Side-chain substitutions in a minibinder designed against LptC

The target was the LPS export ABC transporter periplasmic protein LptC from Nitrospirota, possibly a single domain of it: MILACFLAYLLVTNSTTVSTPTAAAPGSMGTADATISKFTFTQTKGDTVQWQVQAQEARLFERDKQAKLQVVVVTLFGQQGKELTVNGDEGTLNTETKNFVLANRSEPLVISTQSGYVIYTNHLAWTDQTREIRTQDPVRIVGHGLEVTGRGLLGHLDTEEFEVLEDVHVDLAPAS

The starting design was a minibinder of 64 residues: MSVDAPGKFKLIINKDGKQIIVIVLDENTELIYYFNTDELFLARFDPDEDEYDIEKLDDFDELQ

Predicted complex (target, then binder):
């Protein structure tokens, strides 16, 4: 019953593609309902890939509509192809909203832009409806002779705008 | 150039083919830097005129 409803939900969201190489029996309370090696989740709108998540392991919790991910690479696509790549140790994907969160415990998340900027922070949230990335943590942006530090980040993928929200320090040097 | 700001920093990549930095210095004052032309502008909002007064800065030392 619950698995069938979950699959029907995925089919109704006409922009969602899920790679599930192996499904396990539904789990007990507190354990995953399925564990998937080499997990891929692709969000599509029409013929256009919006973003893709790859993980070495995904644990699915059907009741919570979540996939908990280990060793994660996220690729976010803009109007001209690949726009952002994020590498993280852990992630949580909400399979209903298509929102996700990446977090590292000890080393920074590394966000690489196609334009040549690198952004460091500890936590990153994606809101699929607005196509925004957000964090409340300290951030550092480096690239093209620019170095910016501050607290909080809001990135709009479709406009290619990134805001550092407070406590801003900017170093800008001529390009070498 | 080094700038500390209590306000926001905005990086705009590929706005009409331009890469732009906006640094909010206070409620009415922003620095705007254009990577493509290496131009720096100081924009002040004049509440009496309800418009911005924009000045091109010739030297980053003018901010010190």
């Amino acid at each position: 019953m619950i698995l069938a409803c979950f699959l029907a939900y995925l089919l109704v969201t006409n922009s969602t593609t899920v790679s599930t190489p192996t499904a396990a029996a539904p789990g007990s309370m507190g354990t995953a309902d399925a564990t998937i090696s080499k997990f891929t989740f692709t969000q599509t709108k029409g013929d256009t890939v919006q973003w893709q998540v790859q993980a070495q392991e995904a644990r699915l919790f059907e009741r919570d509509k979540q996939a908990k991910l280990q060793v994660v690479v996220v690729t976010l696509f803009g109007q001209q192809g690949k726009e952002l790549t994020v590498n993280g140790d852990e992630g949580t994907l909400n399979t209903e909203t298509k929102n996700f969160v990446l977090a590292n415990r000890s080393e920074p998340l590394v966000i690489s832009t196609q334009s040549g900027y690198v952004i460091y922070t500890n936590h990153l949230a994606w809101t699929d409806q607005t196509r925004e990335i957000r964090t409340q943590d300290p951030v550092r942006i480096v690239g093209h002779g620019l170095e910016v530090t501050g607290r909080g980040l809001l990135g709009h993928l479709d406009t290619e705008e990134f805001e550092v929200l407070e406590d801003v320090h900017v170093d800008l040097a001529p390009a070498s | 150039m080094s700038v500390d700001a209590p306000g926001k920093f905005k990086l705009i990549i590929n706005k009409d083919g331009k890469q732009i930095i906006v640094i909010v210095l206070d409620e009415n004052t922003e620095l705007i830097y254009y990577f493509n032309t290496d131009e720096l502008f100081l924009a002040r909002f004049d509440p009496d005129e309800d418009e911005y007064d924009i000045e091109k800065l010739d030297d980053f030392d003018e901010l010190q």

The site lay mainly along two strands of the target. The binder's first strand formed backbone hydrogen bonds with target Val168, Val170 and Leu172, while its second strand and the adjoining loop did so with Glu160, Phe162 and Val164. Binder side chains met a largely hydrophobic surface that included Tyr117, Leu146 and Val148, along with more polar positions such as Glu161, Glu163, His169 and Asp171.

All structures were computed, and every statement about binding is a prediction drawn from a modelled interface rather than a measurement. Each variant was built from, and compared with, the best design up to that point, called the working design. Substitutions always refer to the binder.

1. For Phe9Leu, the model expected binding to hold. On the binder's second strand, Phe9 had touched target Leu146, Val148, Val164, Val168 and Val170. Leucine lost Leu146 and Val170 but retained the rest, as well as the backbone bond to Val164, while binder Val3 gained contact with Val170. A smaller hydrophobic group apparently sufficed, but with no advantage it was not adopted.

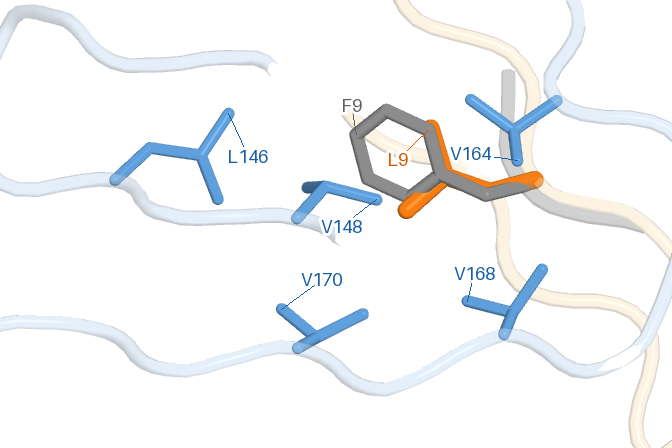
Phe9Leu beside target Leu146, Val148, Val164, Val168 and Val170, with the old side chain in gray, the new one in orange and target residues in blue. Each close-up shows one of several predicted models, with close polar atoms joined by dashes; the text counts only contacts that most of the models share.

2. In this model, Ile23Tyr appeared to leave the binder worse at binding the target. Ile23, on the third strand, had rested against target Val170. With tyrosine the complex could not be placed reliably, so its contacts were unknown, although a bulky ring with a polar hydroxyl may have fitted this nonpolar spot poorly. Isoleucine was kept.

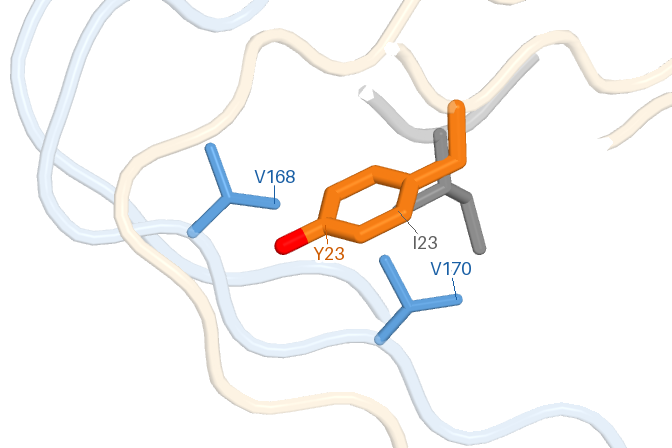
Ile23Tyr near target Val168 and Val170.

3. Introducing Phe35Thr gave looser predicted binding. The phenylalanine had reached from a binder loop to target Leu172, and the threonine variant yielded no dependable arrangement of the complex. A short, partly polar side chain would plausibly have covered less of that leucine. The substitution was rejected.

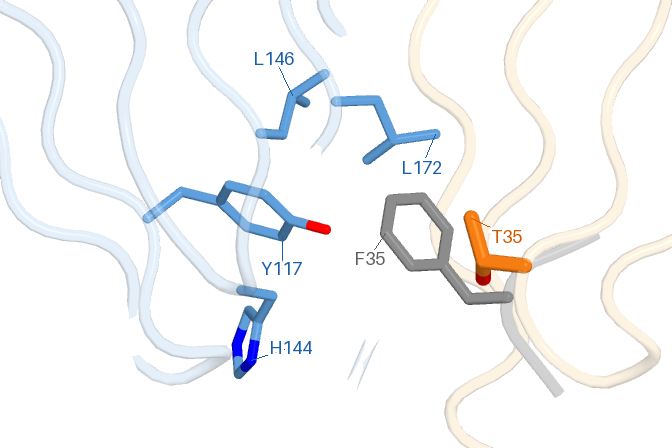
Phe35Thr with target Tyr117, His144, Leu146 and Leu172.

4. For Ile13Val, binding was expected to stay about level. In the loop after the second strand, valine preserved the contacts of isoleucine with target Tyr117 and Phe162 and its backbone bond to Glu160. The extra carbon therefore seemed dispensable, and the working design was unchanged.

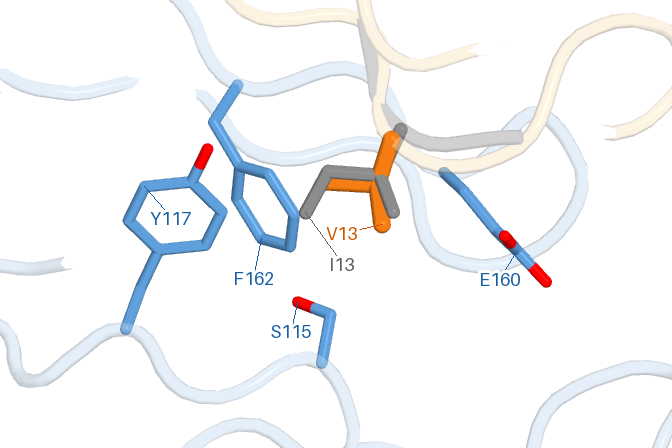
Ile13Val with target Ser115, Tyr117, Glu160 and Phe162.

5. Ile12His appeared, in the model, to make the binder better at binding the target. Both residues lay against target Glu161 from the second strand, and the only other change was the loss of the salt bridge between binder Lys10 and target Glu163. These contacts did not explain the gain, though a polar imidazole may be a better neighbour for a carboxylate than a hydrocarbon is. His12 entered the working design.

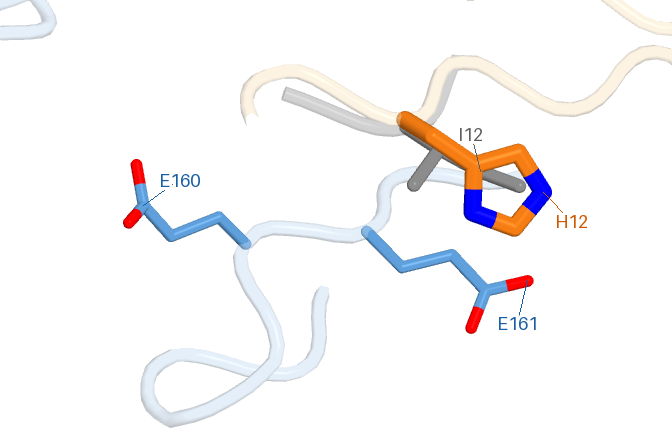
Ile12His beside target Glu160 and Glu161.

6. With Lys10Ile, the prediction was tighter binding. Lys10, also on the second strand, still touched target Glu163 but no longer formed a salt bridge with it, so there was no such bond to sacrifice. Isoleucine maintained the contact. Its β-branched side chain favours extended backbones and may have steadied the strand, though the contacts themselves showed no difference. Ile10 was carried forward alongside His12.

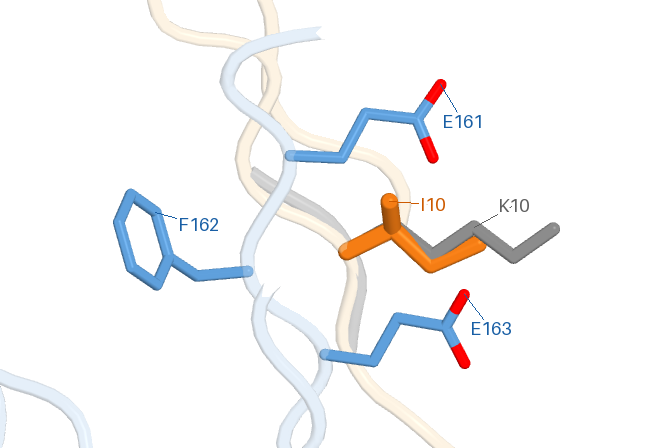
Lys10Ile beside target Glu161, Phe162 and Glu163.

7. For Leu11Tyr, the model expected binding to fall sharply. Leu11 had touched target Tyr117 while its backbone, within the second strand, bonded to Phe162. No trustworthy binding geometry emerged for tyrosine. One possibility is that the larger, rigid ring could not be accommodated without disturbing the strand pairing. Leucine stayed.

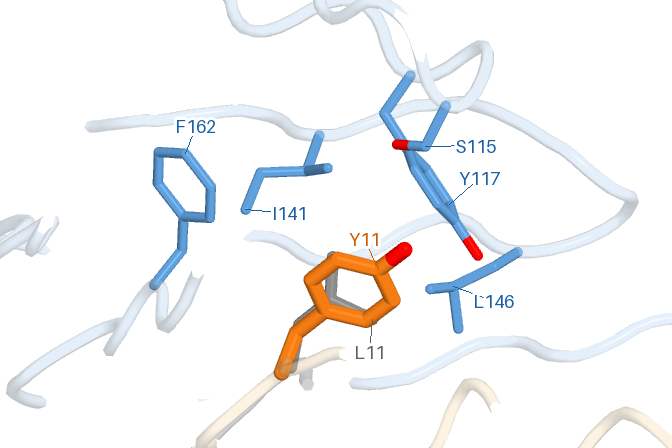
Leu11Tyr among target Ser115, Tyr117, Ile141, Leu146 and Phe162.

8. In the model, Ile21Val left the binder no better or worse at binding the target. Ile21 on the third strand had leaned on target Leu146, which the shorter valine only grazed. New contacts between binder Ala5 and target Val168, and between binder Phe35 and target His144, may have offset the loss. The variant was not taken further.

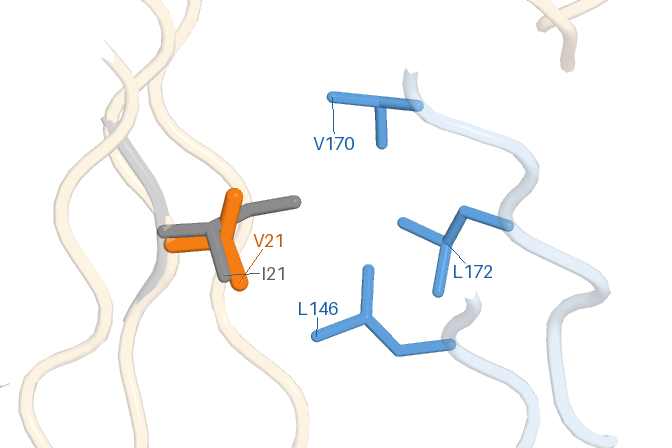
Ile21Val near target Leu146, Val170 and Leu172.

9. Introducing Phe35Ile loosened the predicted binding. The loop residue gave up target Leu172 and met Tyr117 instead. Elsewhere, binder Ile13 lost contact with target Ser115, and binder Ala5 gained one with Val168. Since both threonine and isoleucine had fared worse here, hydrophobicity alone seemed insufficient, and the reach or flat shape of the ring probably mattered. Phe35 was retained.

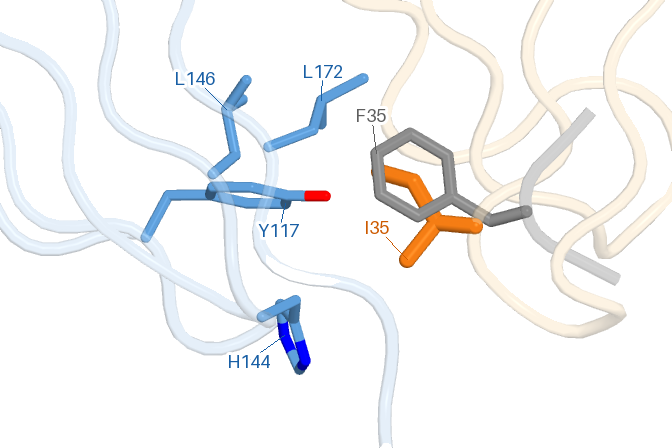
Phe35Ile with target Tyr117, His144, Leu146 and Leu172.

10. For Lys8Pro, the model expected binding to rise. At the start of the second strand, Lys8 had touched target Leu165 and, in the working design, formed a salt bridge with Glu163. Proline kept the Leu165 contact and lost the bridge, while binder Pro6 gained a backbone hydrogen bond to target Asp167. The rigid ring may have set the turn between the first two strands in a shape that allowed this bond. Pro8 joined Ile10 and His12 in the working design.

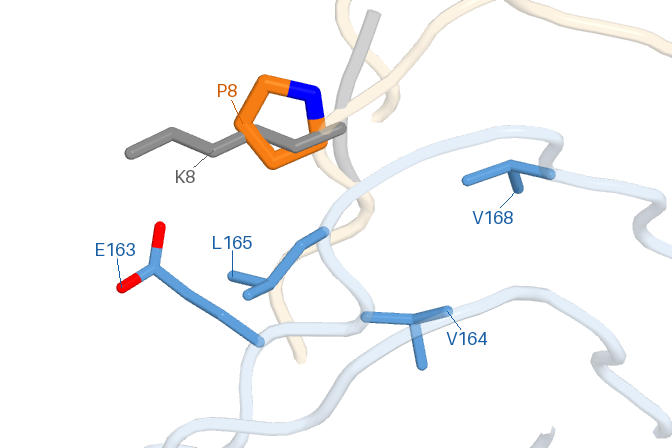
Lys8Pro beside target Glu163, Val164, Leu165 and Val168.

11. Modelled on this updated background, Ile23Tyr appeared to leave the binder far worse at binding the target. Isoleucine had still been in contact with target Val170, and tyrosine again left the binder's placement uncertain. The improvements on the second strand thus did not rescue what was presumably a poor fit, and the variant was discarded.

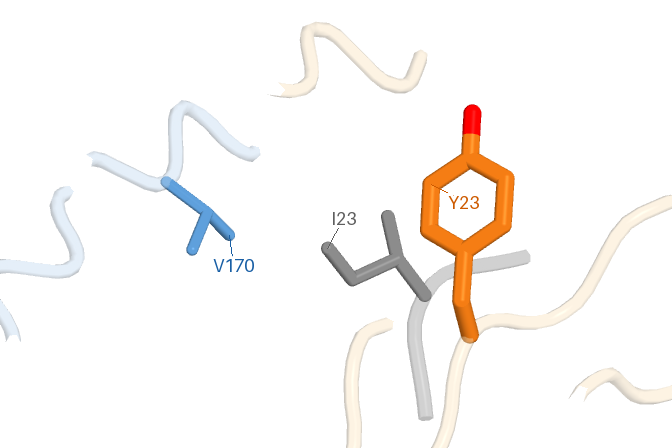
Ile23Tyr near target Val170.

12. With Val3Leu, predicted binding remained steady. On the first strand, valine had met target Val170 through both its side chain and a backbone hydrogen bond. Leucine retained only the backbone bond, but binder Phe60 came into contact with Val170 and perhaps compensated. Valine remained in the working design.

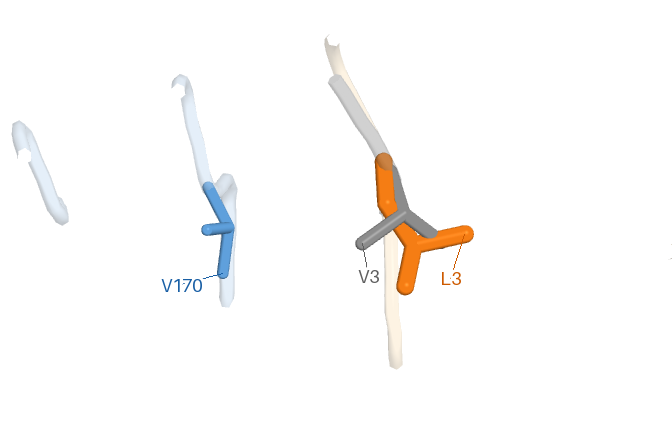
Val3Leu beside target Val170.

13. For Asp4Asn, the model anticipated little change in binding. Like aspartate, asparagine lay against target His169 from the first strand and hydrogen-bonded to it, suggesting that the interaction did not need a negative charge. A contact between binder Asp38 and target Ala175 disappeared at no evident cost. The substitution was not adopted.

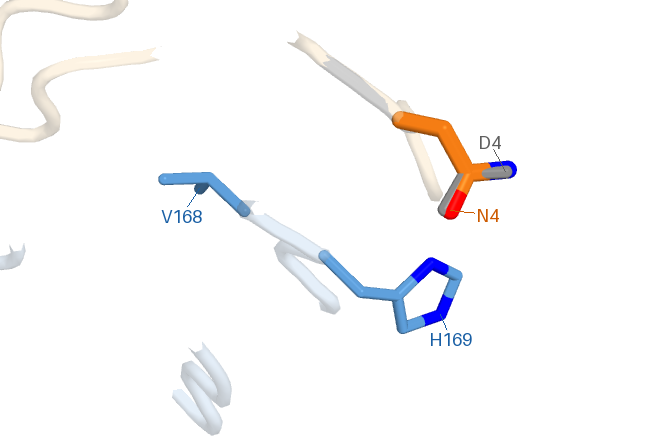
Asp4Asn beside target Val168 and His169.

14. Asn28Tyr appeared to make the modelled binder neither better nor worse at binding the target. Neither residue made a lasting contact with the target from this loop, so the added aromatic surface probably had nothing to engage. Asn28 was left in place.

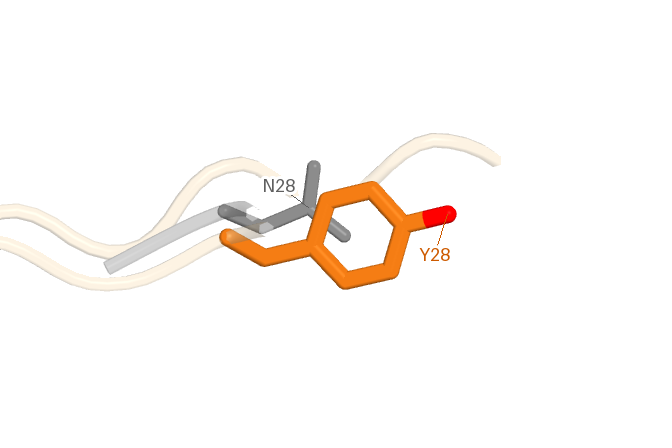
Asn28Tyr, with no target residue close enough to be drawn.

15. Introducing Val3Ala led to weaker predicted binding. Alanine kept the backbone bond to target Val170 but lost the side-chain contact. Binder Ser2 gained a hydrogen bond to target Asp171, whereas binder His12 lost one to Glu161, and binder Phe35 and Asp38 parted from Leu146 and Ala175, respectively. Leucine had also lost the Val170 contact without penalty, so that loss alone was an unlikely cause. Alanine's small size or lower strand propensity may have loosened the interface more widely. Val3 was kept.

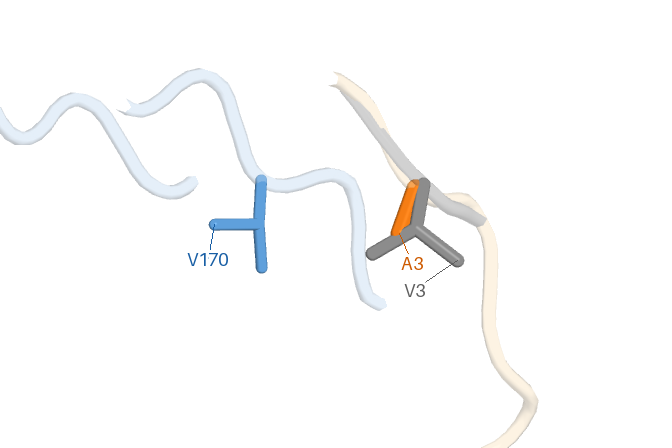
Val3Ala beside target Val170.

16. For Ser2Val, the model expected binding to hold. Serine on the first strand had lain against target Asp171, whereas valine only brushed His169, Val170 and Asp171. Contacts of binder Val3 with target Val170 and of binder Phe35 with Leu146 also lapsed, apparently without consequence. A hydrophobic group seemed to offer nothing here, and serine stayed.

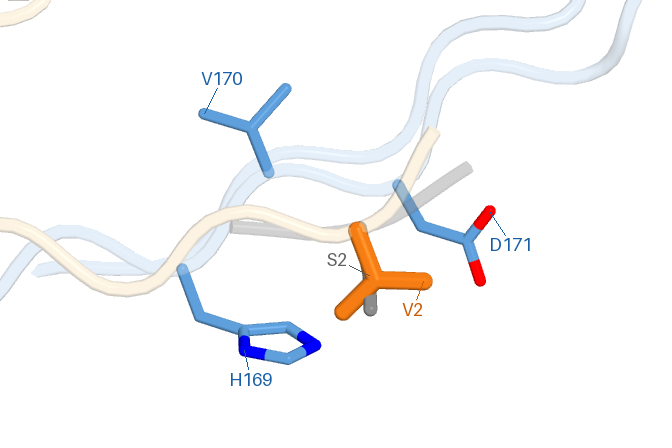
Ser2Val near target His169, Val170 and Asp171.

17. In this model, Phe9Leu again left the binder about as good at binding the target. As on the starting background, leucine retained target Val148, Val164 and Val168 and the backbone bond, but relinquished Leu146 and Val170. This time binder Phe60 picked up Val170, while binder Asp38 lost Ala175. Neighbouring side chains may thus have compensated on both occasions. The working design kept Phe9.

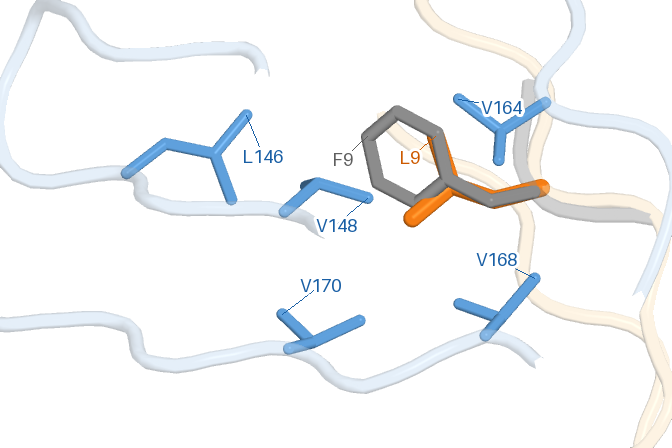
Phe9Leu with target Leu146, Val148, Val164, Val168 and Val170.

The best design overall carried Lys8Pro/Lys10Ile/Ile12His. It was predicted to bind far better than the starting design, and its interface was modelled with confidence.

Its sequence was: MSVDAPGPFILHINKDGKQIIVIVLDENTELIYYFNTDELFLARFDPDEDEYDIEKLDDFDELQ

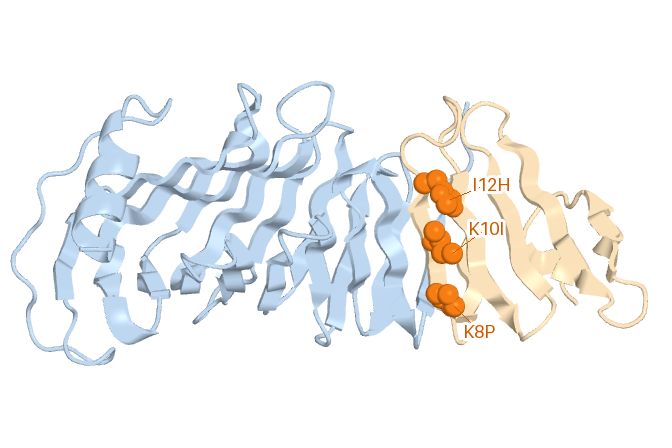
The final complex, with the target in pale blue, the binder in pale orange and the side chains changed by Lys8Pro/Lys10Ile/Ile12His as orange spheres.

Taken together, the predictions favoured a binder that paired its backbone with both target strands, from Glu160 to Val164 and from Asp167 to Leu172, and covered the hydrophobic surface with side chains of suitable size. They supported leucine at binder position 11 against target Tyr117, isoleucine at 23 against Val170, and phenylalanine at 35 against Leu146 and Leu172. Position 9 accepted phenylalanine or leucine, positions 13 and 21 isoleucine or valine, and position 3 valine or leucine. Aspartate and asparagine served equally at position 4 opposite target His169, and the changes tried at 2 and 28 mattered little.

The predicted gains all came from the second strand: proline at binder position 8 beside target Leu165, isoleucine at 10 beside Glu163, and histidine at 12, which in the final design hydrogen-bonded to Glu161. Lysine salt bridges to target Glu163 appeared dispensable. The substitutions the predictions advised against were tyrosine at 11 or 23, threonine or isoleucine in place of the ring at 35, and alanine at 3.